Side-chain replacements in an antibody Fv against an ACT domain-containing protein

The target is an ACT domain-containing protein, or possibly one domain of it, with this sequence: MPGIKNLTRLLKEMNPIVAKEEYVFCTLAENEIDWLKLKPLMIFKEKEGLTLILEKKVAEANSLAYSGVWSWITLAVHSDLEAVGFLAKITNQLAAAGISVNVVSAYYHDHLFVPAHLITKAKQILEELSKS

The binder is an antibody Fv that starts as: VH: QVQLVQSGAEVKKPGASVKVSCKASGYTFLDFFIHWVRQAPGQGLEWMGYIYPANSETKYNEKFKGKATMTSDTSASTAYMELSSLRSDDTAVYYCARALGKRSPTLGYWGQGTTVTVSS VL: DIVMTQSPSTLSASVGDRVTITCKASQSVIIPLAWYQQKPGKAPKLLISDADKLQSGVPSRFSGSGSGTEFTLTISSLQPDDFATYFCQQNRLIPFTFGQGTKLEIK

Predicted starting complex, target first:
Amino acid sequence: MPGIKNLTRLLKEMNPIVAKEEYVFCTLAENEIDWLKLKPLMIFKEKEGLTLILEKKVAEANSLAYSGVWSWITLAVHSDLEAVGFLAKITNQLAAAGISVNVVSAYYHDHLFVPAHLITKAKQILEELSKS
Amino acid sequence: QVQLVQSGAEVKKPGASVKVSCKASGYTFLDFFIHWVRQAPGQGLEWMGYIYPANSETKYNEKFKGKATMTSDTSASTAYMELSSLRSDDTAVYYCARALGKRSPTLGYWGQGTTVTVSS
Amino acid sequence: DIVMTQSPSTLSASVGDRVTITCKASQSVIIPLAWYQQKPGKAPKLLISDADKLQSGVPSRFSGSGSGTEFTLTISSLQPDDFATYFCQQNRLIPFTFGQGTKLEIK
Repeated sequence: MPGIKNLTRLLKEMNPIVAKEEYVFCTLAENEIDWLKLKPLMIFKEKEGLTLILEKKVAEANSLAYSGVWSWITLAVHSDLEAVGFLAKITNQLAAAGISVNVVSAYYHDHLFVPAHLITKAKQILEELSKS
Repeated sequence: QVQLVQSGAEVKKPGASVKVSCKASGYTFLDFFIHWVRQAPGQGLEWMGYIYPANSETKYNEKFKGKATMTSDTSASTAYMELSSLRSDDTAVYYCARALGKRSPTLGYWGQGTTVTVSS
Repeated sequence: DIVMTQSPSTLSASVGDRVTITCKASQSVIIPLAWYQQKPGKAPKLLISDADKLQSGVPSRFSGSGSGTEFTLTISSLQPDDFATYFCQQNRLIPFTFGQGTKLEIK
């Protein structure tokens, strides 16, 4: 099914789903260890090394460094990768509320990572945005 | 501006306890880890552990498990570290420090230090 | 634990000198390596994060380099304010260990 491009429809249908697990950001060398065995949620290759999003418990089991704790929100609507303004609208509303957000715009869905202690507030903001 | 202001110097006898405070200002206290670092007289720095005020989670350097207890009071924007069963080799300056960012544990902001002296 | 070994332990130098301090790790730190400056009676001050990222307000004569197990801090032209003790710290694995320090003294 092709992704939705209409901003009004995307906002109404976004359907935010909060994962129960907590997540952290870690960095590792690209060629150092078998990072695939950590089963990262996300890998991004930077010049400095690999950025990984891992379940907090996995990072702790491997004594990996992290500093913040994040909640993962999936926007269950299928957004088109070329859709205009959807993530911008969402990130602006969260920023206005003082909520940091990390975004992963994936093949099927857009995903948000917000500070775990702000998840209730973040979800409320998303639900209010969806009703307008 | 980020500030960490620690409680004043303490002189204690062996076997006593001490609780060092670290009052934070200039940022959202819940958002960042607070670390504790020890420096014995004439010695280097030792990482002791951290607390995440948002959920009170702690991580200790194994060396200090049982010796140090880290807590926080979110309403006062204050972190605490209690040292129990003090010995003379616990004499040191104790620093609190805030992580540089929300992803990096690098210690970007430091308290002024609290000198704890353990003598009979 | 990752053991961080600094060399030299003490370095005597004159104003205007170029100095280099080395930090070696017992296992790979990759990139997350910090350098701190500490003056007597004062808290450490962060100079460099992630091996080579100079912090705001730190003079450009300070630079860092390295990756993996070997890192260097360089001061290109030593100034009077630079006489202090310098520490590296690895930020990869708990516990976040420091080097033993390098004391930079006036010659």

The site centres on the target loop from Ser63 to Val69. It also includes strand residues such as Phe25, Trp70 and Asn102, along with His117 and the charged Glu32, Glu48, Lys56 and Glu60.

Binder residues are marked H: (heavy chain) or L: (light chain), and target residues have no prefix. Numbering is sequential along each chain. Each variant is made from and compared with the template, the best design so far. All structures and outcomes come from computation, not from experiment.

In CDR-H3, H:Arg103 lies against Phe25 and hydrogen-bonds to Asn102, while L:Ser28 in CDR-L1 hydrogen-bonds to Glu32. Does combining H:R103V with L:S28N weaken the interaction?

Result: Yes, the predicted interaction weakens. The variant has no reliable pose, and the two effects cannot be separated.

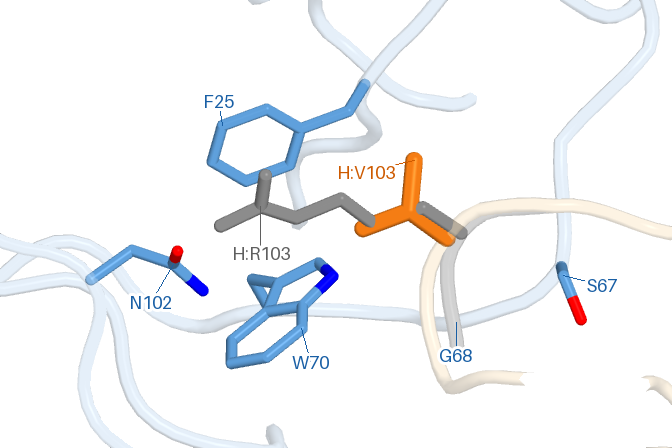
H:R103V, with the old side chain gray, the new one orange, and target residues including Phe25, Trp70 and Asn102 blue. In every panel, a dashed line is a polar contact in that particular model; the text counts only contacts that most of the models share.

H:Tyr52 in CDR-H2 rests on Val69. What is the expected outcome of H:Y52F?

Result: Binding is likely impaired relative to the template. The new contacts are uncertain, but phenylalanine lacks only the hydroxyl, which suggests that a polar group is useful here.

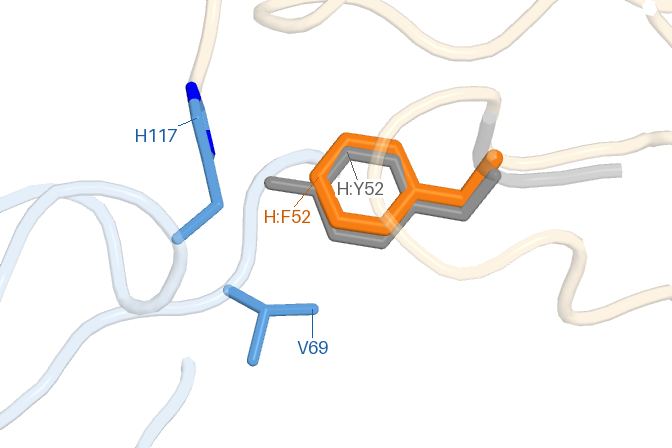
H:Y52F beside Val69 and His117.

H:Leu30 in CDR-H1 sits against His117. Does the H:L30V variant bind more tightly or more loosely than the template?

Result: More loosely, by prediction. No dependable pose emerges, though valine may simply be too short to reach the histidine ring.

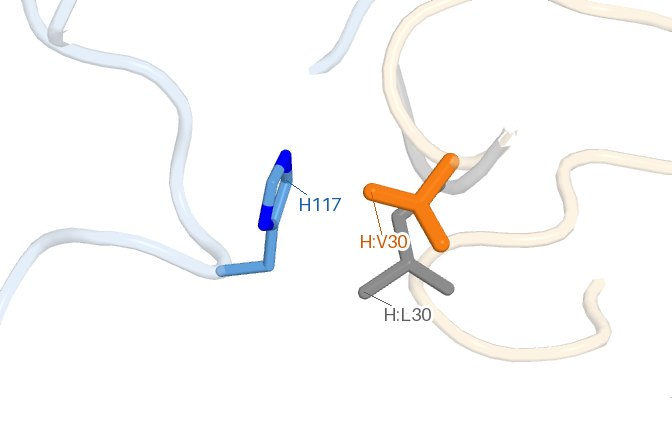
H:L30V beside His117.

L:Lys53 in CDR-L2 forms a salt bridge with Glu48. Does L:K53Y make the Fv a weaker binder?

Result: Yes, it is predicted to be weaker. Its geometry is unresolved, but a neutral tyrosine cannot keep the charge pairing, which plausibly explains the loss.

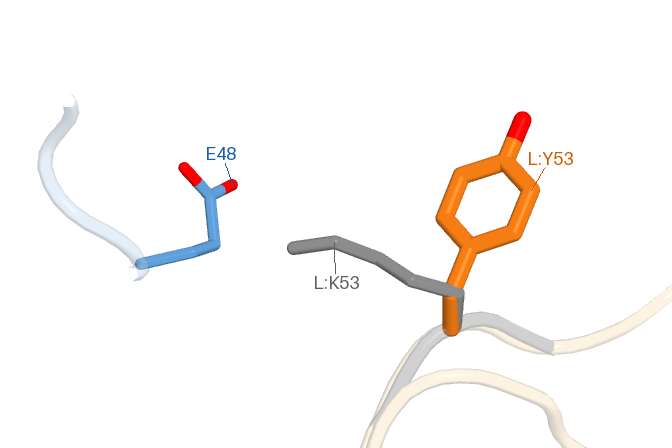
L:K53Y near Glu48, overlaid on the template's pose.

H:R103S alone replaces the arginine that meets Phe25 and Asn102. Does the binder become less sticky toward the target?

Result: Yes, it is computed to be less sticky, and its placement is uncertain. Serine probably lacks the reach to cover Phe25 and bond with Asn102.

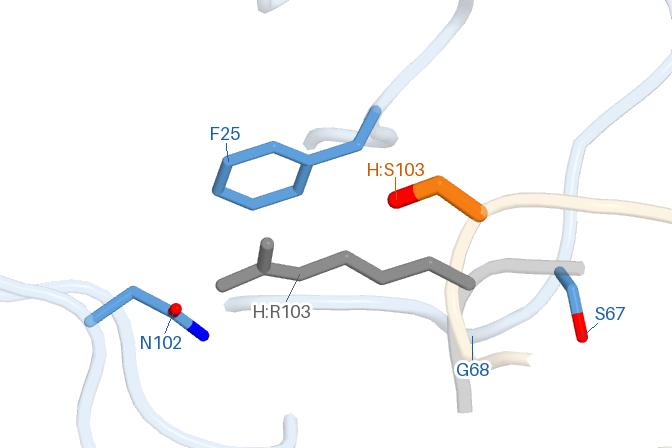
H:R103S with Phe25, Ser67, Gly68 and Asn102.

L:S28D replaces the serine that hydrogen-bonds to Glu32. Would the Fv bind better or worse?

Result: Worse, the prediction says, so the starting design remains the template. There is no trustworthy pose, but repulsion between aspartate and Glu32 is a reasonable inference.

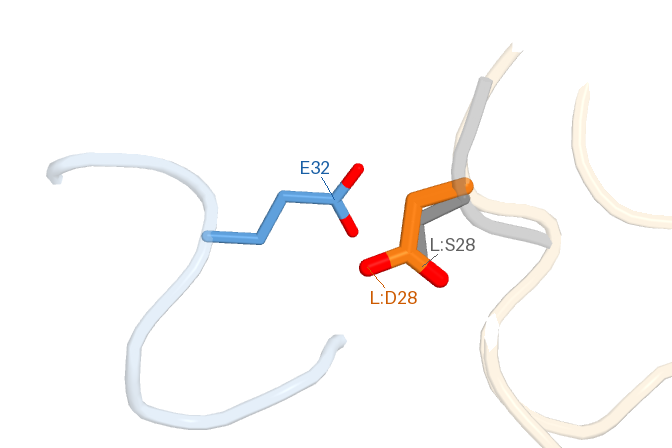
L:S28D beside Glu32.

H:Ser104 in CDR-H3 makes a backbone hydrogen bond to Ser67. Does H:S104N weaken the interaction?

Result: No, the modelled interaction tightens, and this variant becomes the template. H:Asn104 only grazes Ser67, but neighbouring H:Pro105 now settles against that residue. The benefit may therefore come from how the loop sits.

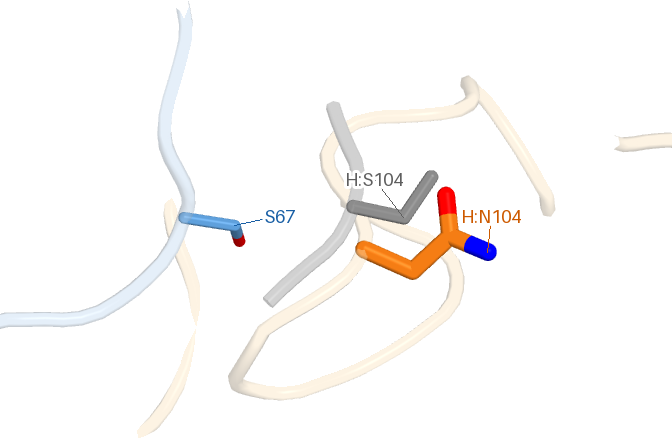
H:S104N beside Ser67.

H:Tyr50 in CDR-H2 makes only marginal contact with Tyr66. What outcome is expected of H:Y50L?

Result: Binding is likely much impaired, and the variant cannot be placed reliably. The old contact does not explain so large a loss. Perhaps the ring supports the surrounding binder loops.

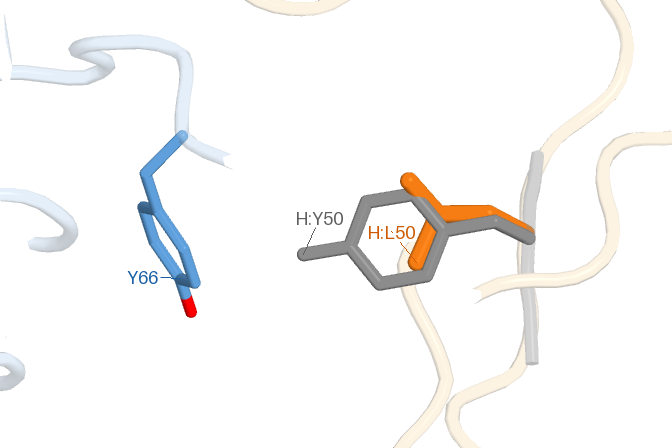
H:Y50L near Tyr66, overlaid on the template's pose.

H:Glu57 in CDR-H2 forms a salt bridge with Lys56 but also lies near the like-charged Glu60. Does the H:E57Y variant bind more tightly or more loosely?

Result: Far more loosely, by prediction, with no clear pose. Losing the attraction to Lys56 may outweigh any relief from Glu60.

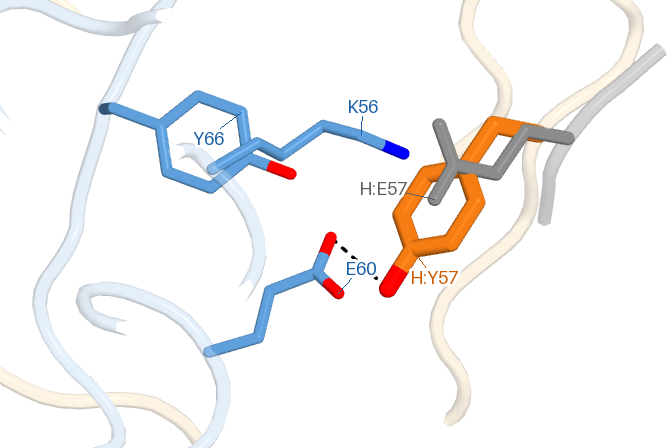
H:E57Y with Lys56, Glu60 and Tyr66.

H:Asp31 in CDR-H1 hydrogen-bonds to His117, and in this template H:Arg103 lies against Phe25, Trp70 and Asn102, hydrogen-bonding to the last. Do H:D31G and H:R103S together make a weaker binder?

Result: Yes, a far weaker one is predicted, and its contacts cannot be trusted. H:R103S is already unfavourable alone in the starting design, so the share due to H:D31G is unknown.

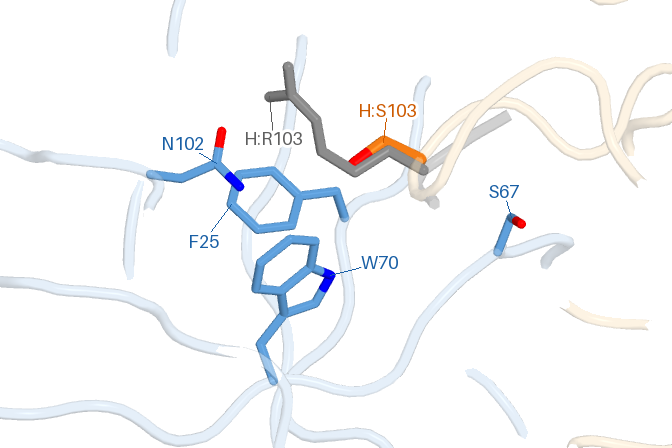
H:R103S with Phe25, Ser67, Trp70 and Asn102.

H:E57N puts a small neutral amide in place of the glutamate paired with Lys56. Does the binder become less sticky?

Result: Yes, it is computed to be far less sticky, again without a settled pose. Since both a bulky and a compact neutral residue fare badly, the negative charge is probably what matters.

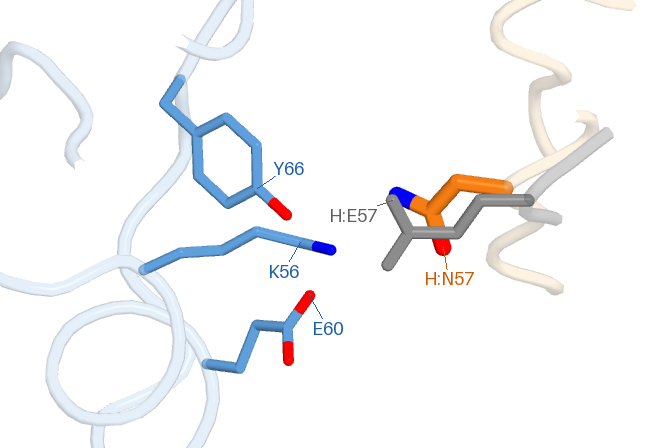
H:E57N near Lys56, Glu60 and Tyr66, overlaid on the template's pose.

L:Ile31 in CDR-L1 leans on Glu48. Would the Fv bind better or worse after L:I31R?

Result: Better, as modelled, and the replacement joins the template. L:Arg31 still lies against Glu48. No salt bridge is seen, but a positive side chain plausibly suits this acidic neighbour better than a hydrocarbon does.

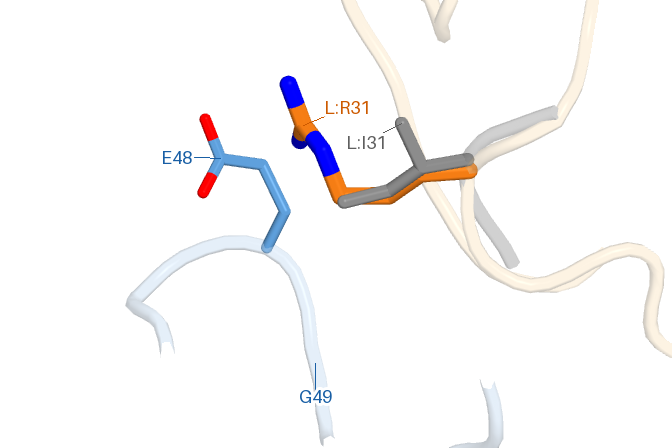
L:I31R beside Glu48 and Gly49.

H:Phe33 in CDR-H1 covers Tyr66, Ser67 and Gly68, while L:Ile30 in CDR-L1 touches Leu28 and Ala29. Does combining H:F33H with L:I30P weaken the interaction?

Result: No, the predicted interaction tightens, and both replacements are carried forward. H:His33 retains contact with Tyr66, L:Pro30 meets Ala29 and Glu32, and L:Arg92 gains packing against Glu32. Proline may steady its loop, but this variant alone cannot assign the credit.

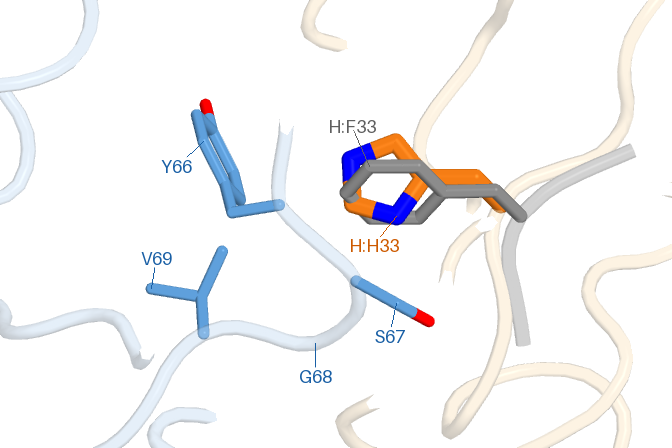
H:F33H with Tyr66, Ser67, Gly68 and Val69.

In the current template, H:Tyr52 rests on Val69 and hydrogen-bonds to its backbone. What is the expected outcome of H:Y52N?

Result: Binding is likely improved, and this variant becomes the template. H:Asn52 scarcely reaches Val69, but H:Tyr50 gains a hydrogen bond to Tyr66. A smaller polar residue may let the loop settle differently, whereas the earlier phenylalanine keeps the bulk without the polarity.

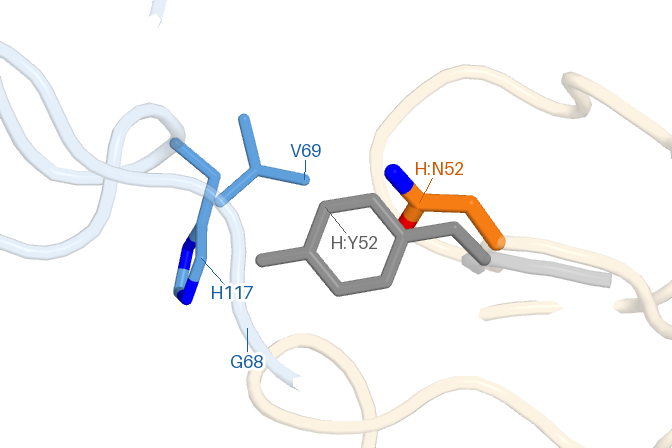
H:Y52N with Gly68, Val69 and His117.

H:Phe32 in CDR-H1 just brushes Ser67. L:Arg92 in CDR-L3 forms a salt bridge with Glu32 and a backbone-to-backbone hydrogen bond with Ala65. Does a variant with H:F32H and L:R92H bind more tightly or more loosely?

Result: Neither; it is predicted to bind about as well, and the template stays. H:His32 has no lasting target contact. L:His92 keeps the backbone bond, touches Leu28 and Glu32, and hydrogen-bonds to Glu32. Elsewhere, L:Pro32 gains contact with Thr27 while H:Pro105 loses Ala65, so gains and losses may cancel.

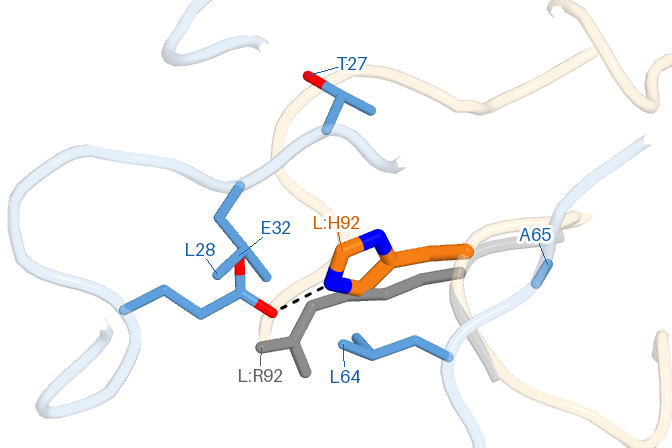
L:R92H with Thr27, Leu28, Glu32, Leu64 and Ala65.

H:Lys102 in CDR-H3 lies against Trp70 and Ser100, hydrogen-bonds to Ser100, and pairs backbone to backbone with Gly68. Does H:K102L make a weaker binder?

Result: Not weaker, just about equivalent in the prediction, and it is not adopted. Leucine loses Ser100 but keeps the Gly68 bond and the Trp70 contact, suggesting that these matter more than the charge.

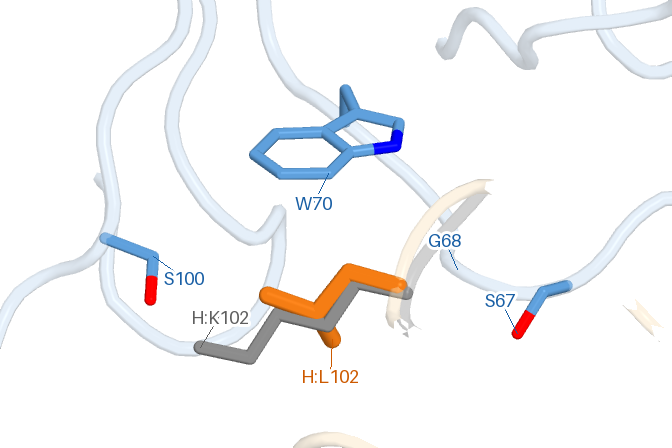
H:K102L with Ser67, Gly68, Trp70 and Ser100.

H:His33 sits against Tyr66. With H:H33F, which restores the starting residue, does the binder become less sticky?

Result: No, it is computed to be about equally sticky, and the template keeps histidine. Phenylalanine touches Tyr66, Ser67 and Val69 with no clear benefit. Either ring seems to serve, hinting that L:I30P drives the earlier paired gain, although the template now also carries H:Y52N.

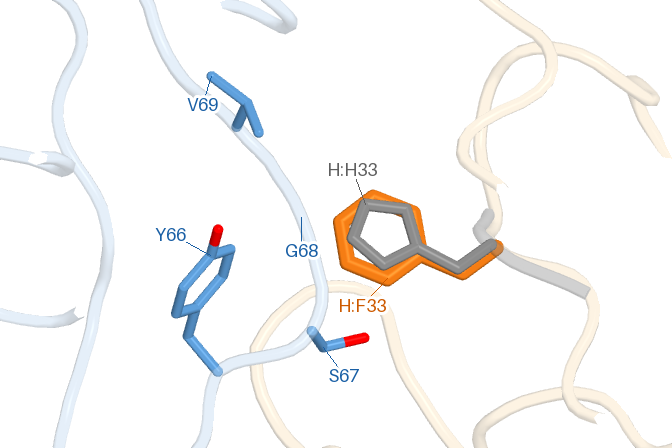
H:H33F with Tyr66, Ser67, Gly68 and Val69.

The best design overall carries H:F33H, H:Y52N, H:S104N, L:I30P and L:I31R. It is predicted to bind far better than the start, with a confidently modelled interface. Its sequence is: VH: QVQLVQSGAEVKKPGASVKVSCKASGYTFLDFHIHWVRQAPGQGLEWMGYINPANSETKYNEKFKGKATMTSDTSASTAYMELSSLRSDDTAVYYCARALGKRNPTLGYWGQGTTVTVSS VL: DIVMTQSPSTLSASVGDRVTITCKASQSVPRPLAWYQQKPGKAPKLLISDADKLQSGVPSRFSGSGSGTEFTLTISSLQPDDFATYFCQQNRLIPFTFGQGTKLEIK

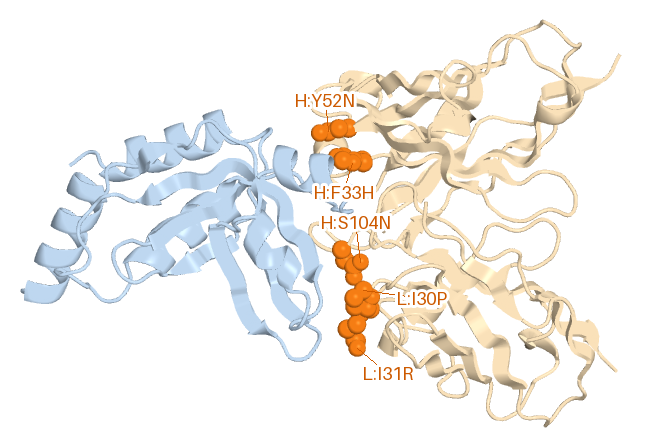
The final complex, with the target pale blue, the binder pale orange, and side chains that differ from the start as orange spheres.

Against this target, the predictions favour a binder that holds the central loop through backbone hydrogen bonds, from H:Gly101 and H:Lys102 to Ser67 and Gly68, and from L:Arg92 and L:Ile94 to Ala65 and Ser63. H:Pro105, L:Leu93 and L:Phe96 add packing along that loop. Some side chains have latitude: lysine or leucine at H:102, histidine or phenylalanine at H:33, and perhaps histidine at L:92.

Around the loop, the predictions favour complementary charges, with glutamate at H:57 for Lys56, and lysine at L:53 and arginine at L:31 for Glu48. They also favour a long arginine at H:103 for Phe25 and Asn102, leucine at H:30 for His117, tyrosine at H:50 for Tyr66, small polar asparagines at H:52 and H:104, and probably proline at L:30. They disfavour neutralising H:57 or putting leucine at H:50 most strongly, followed by shortening H:103 or H:30, tyrosine at L:53, phenylalanine at H:52, and an acidic residue at L:28 beside Glu32.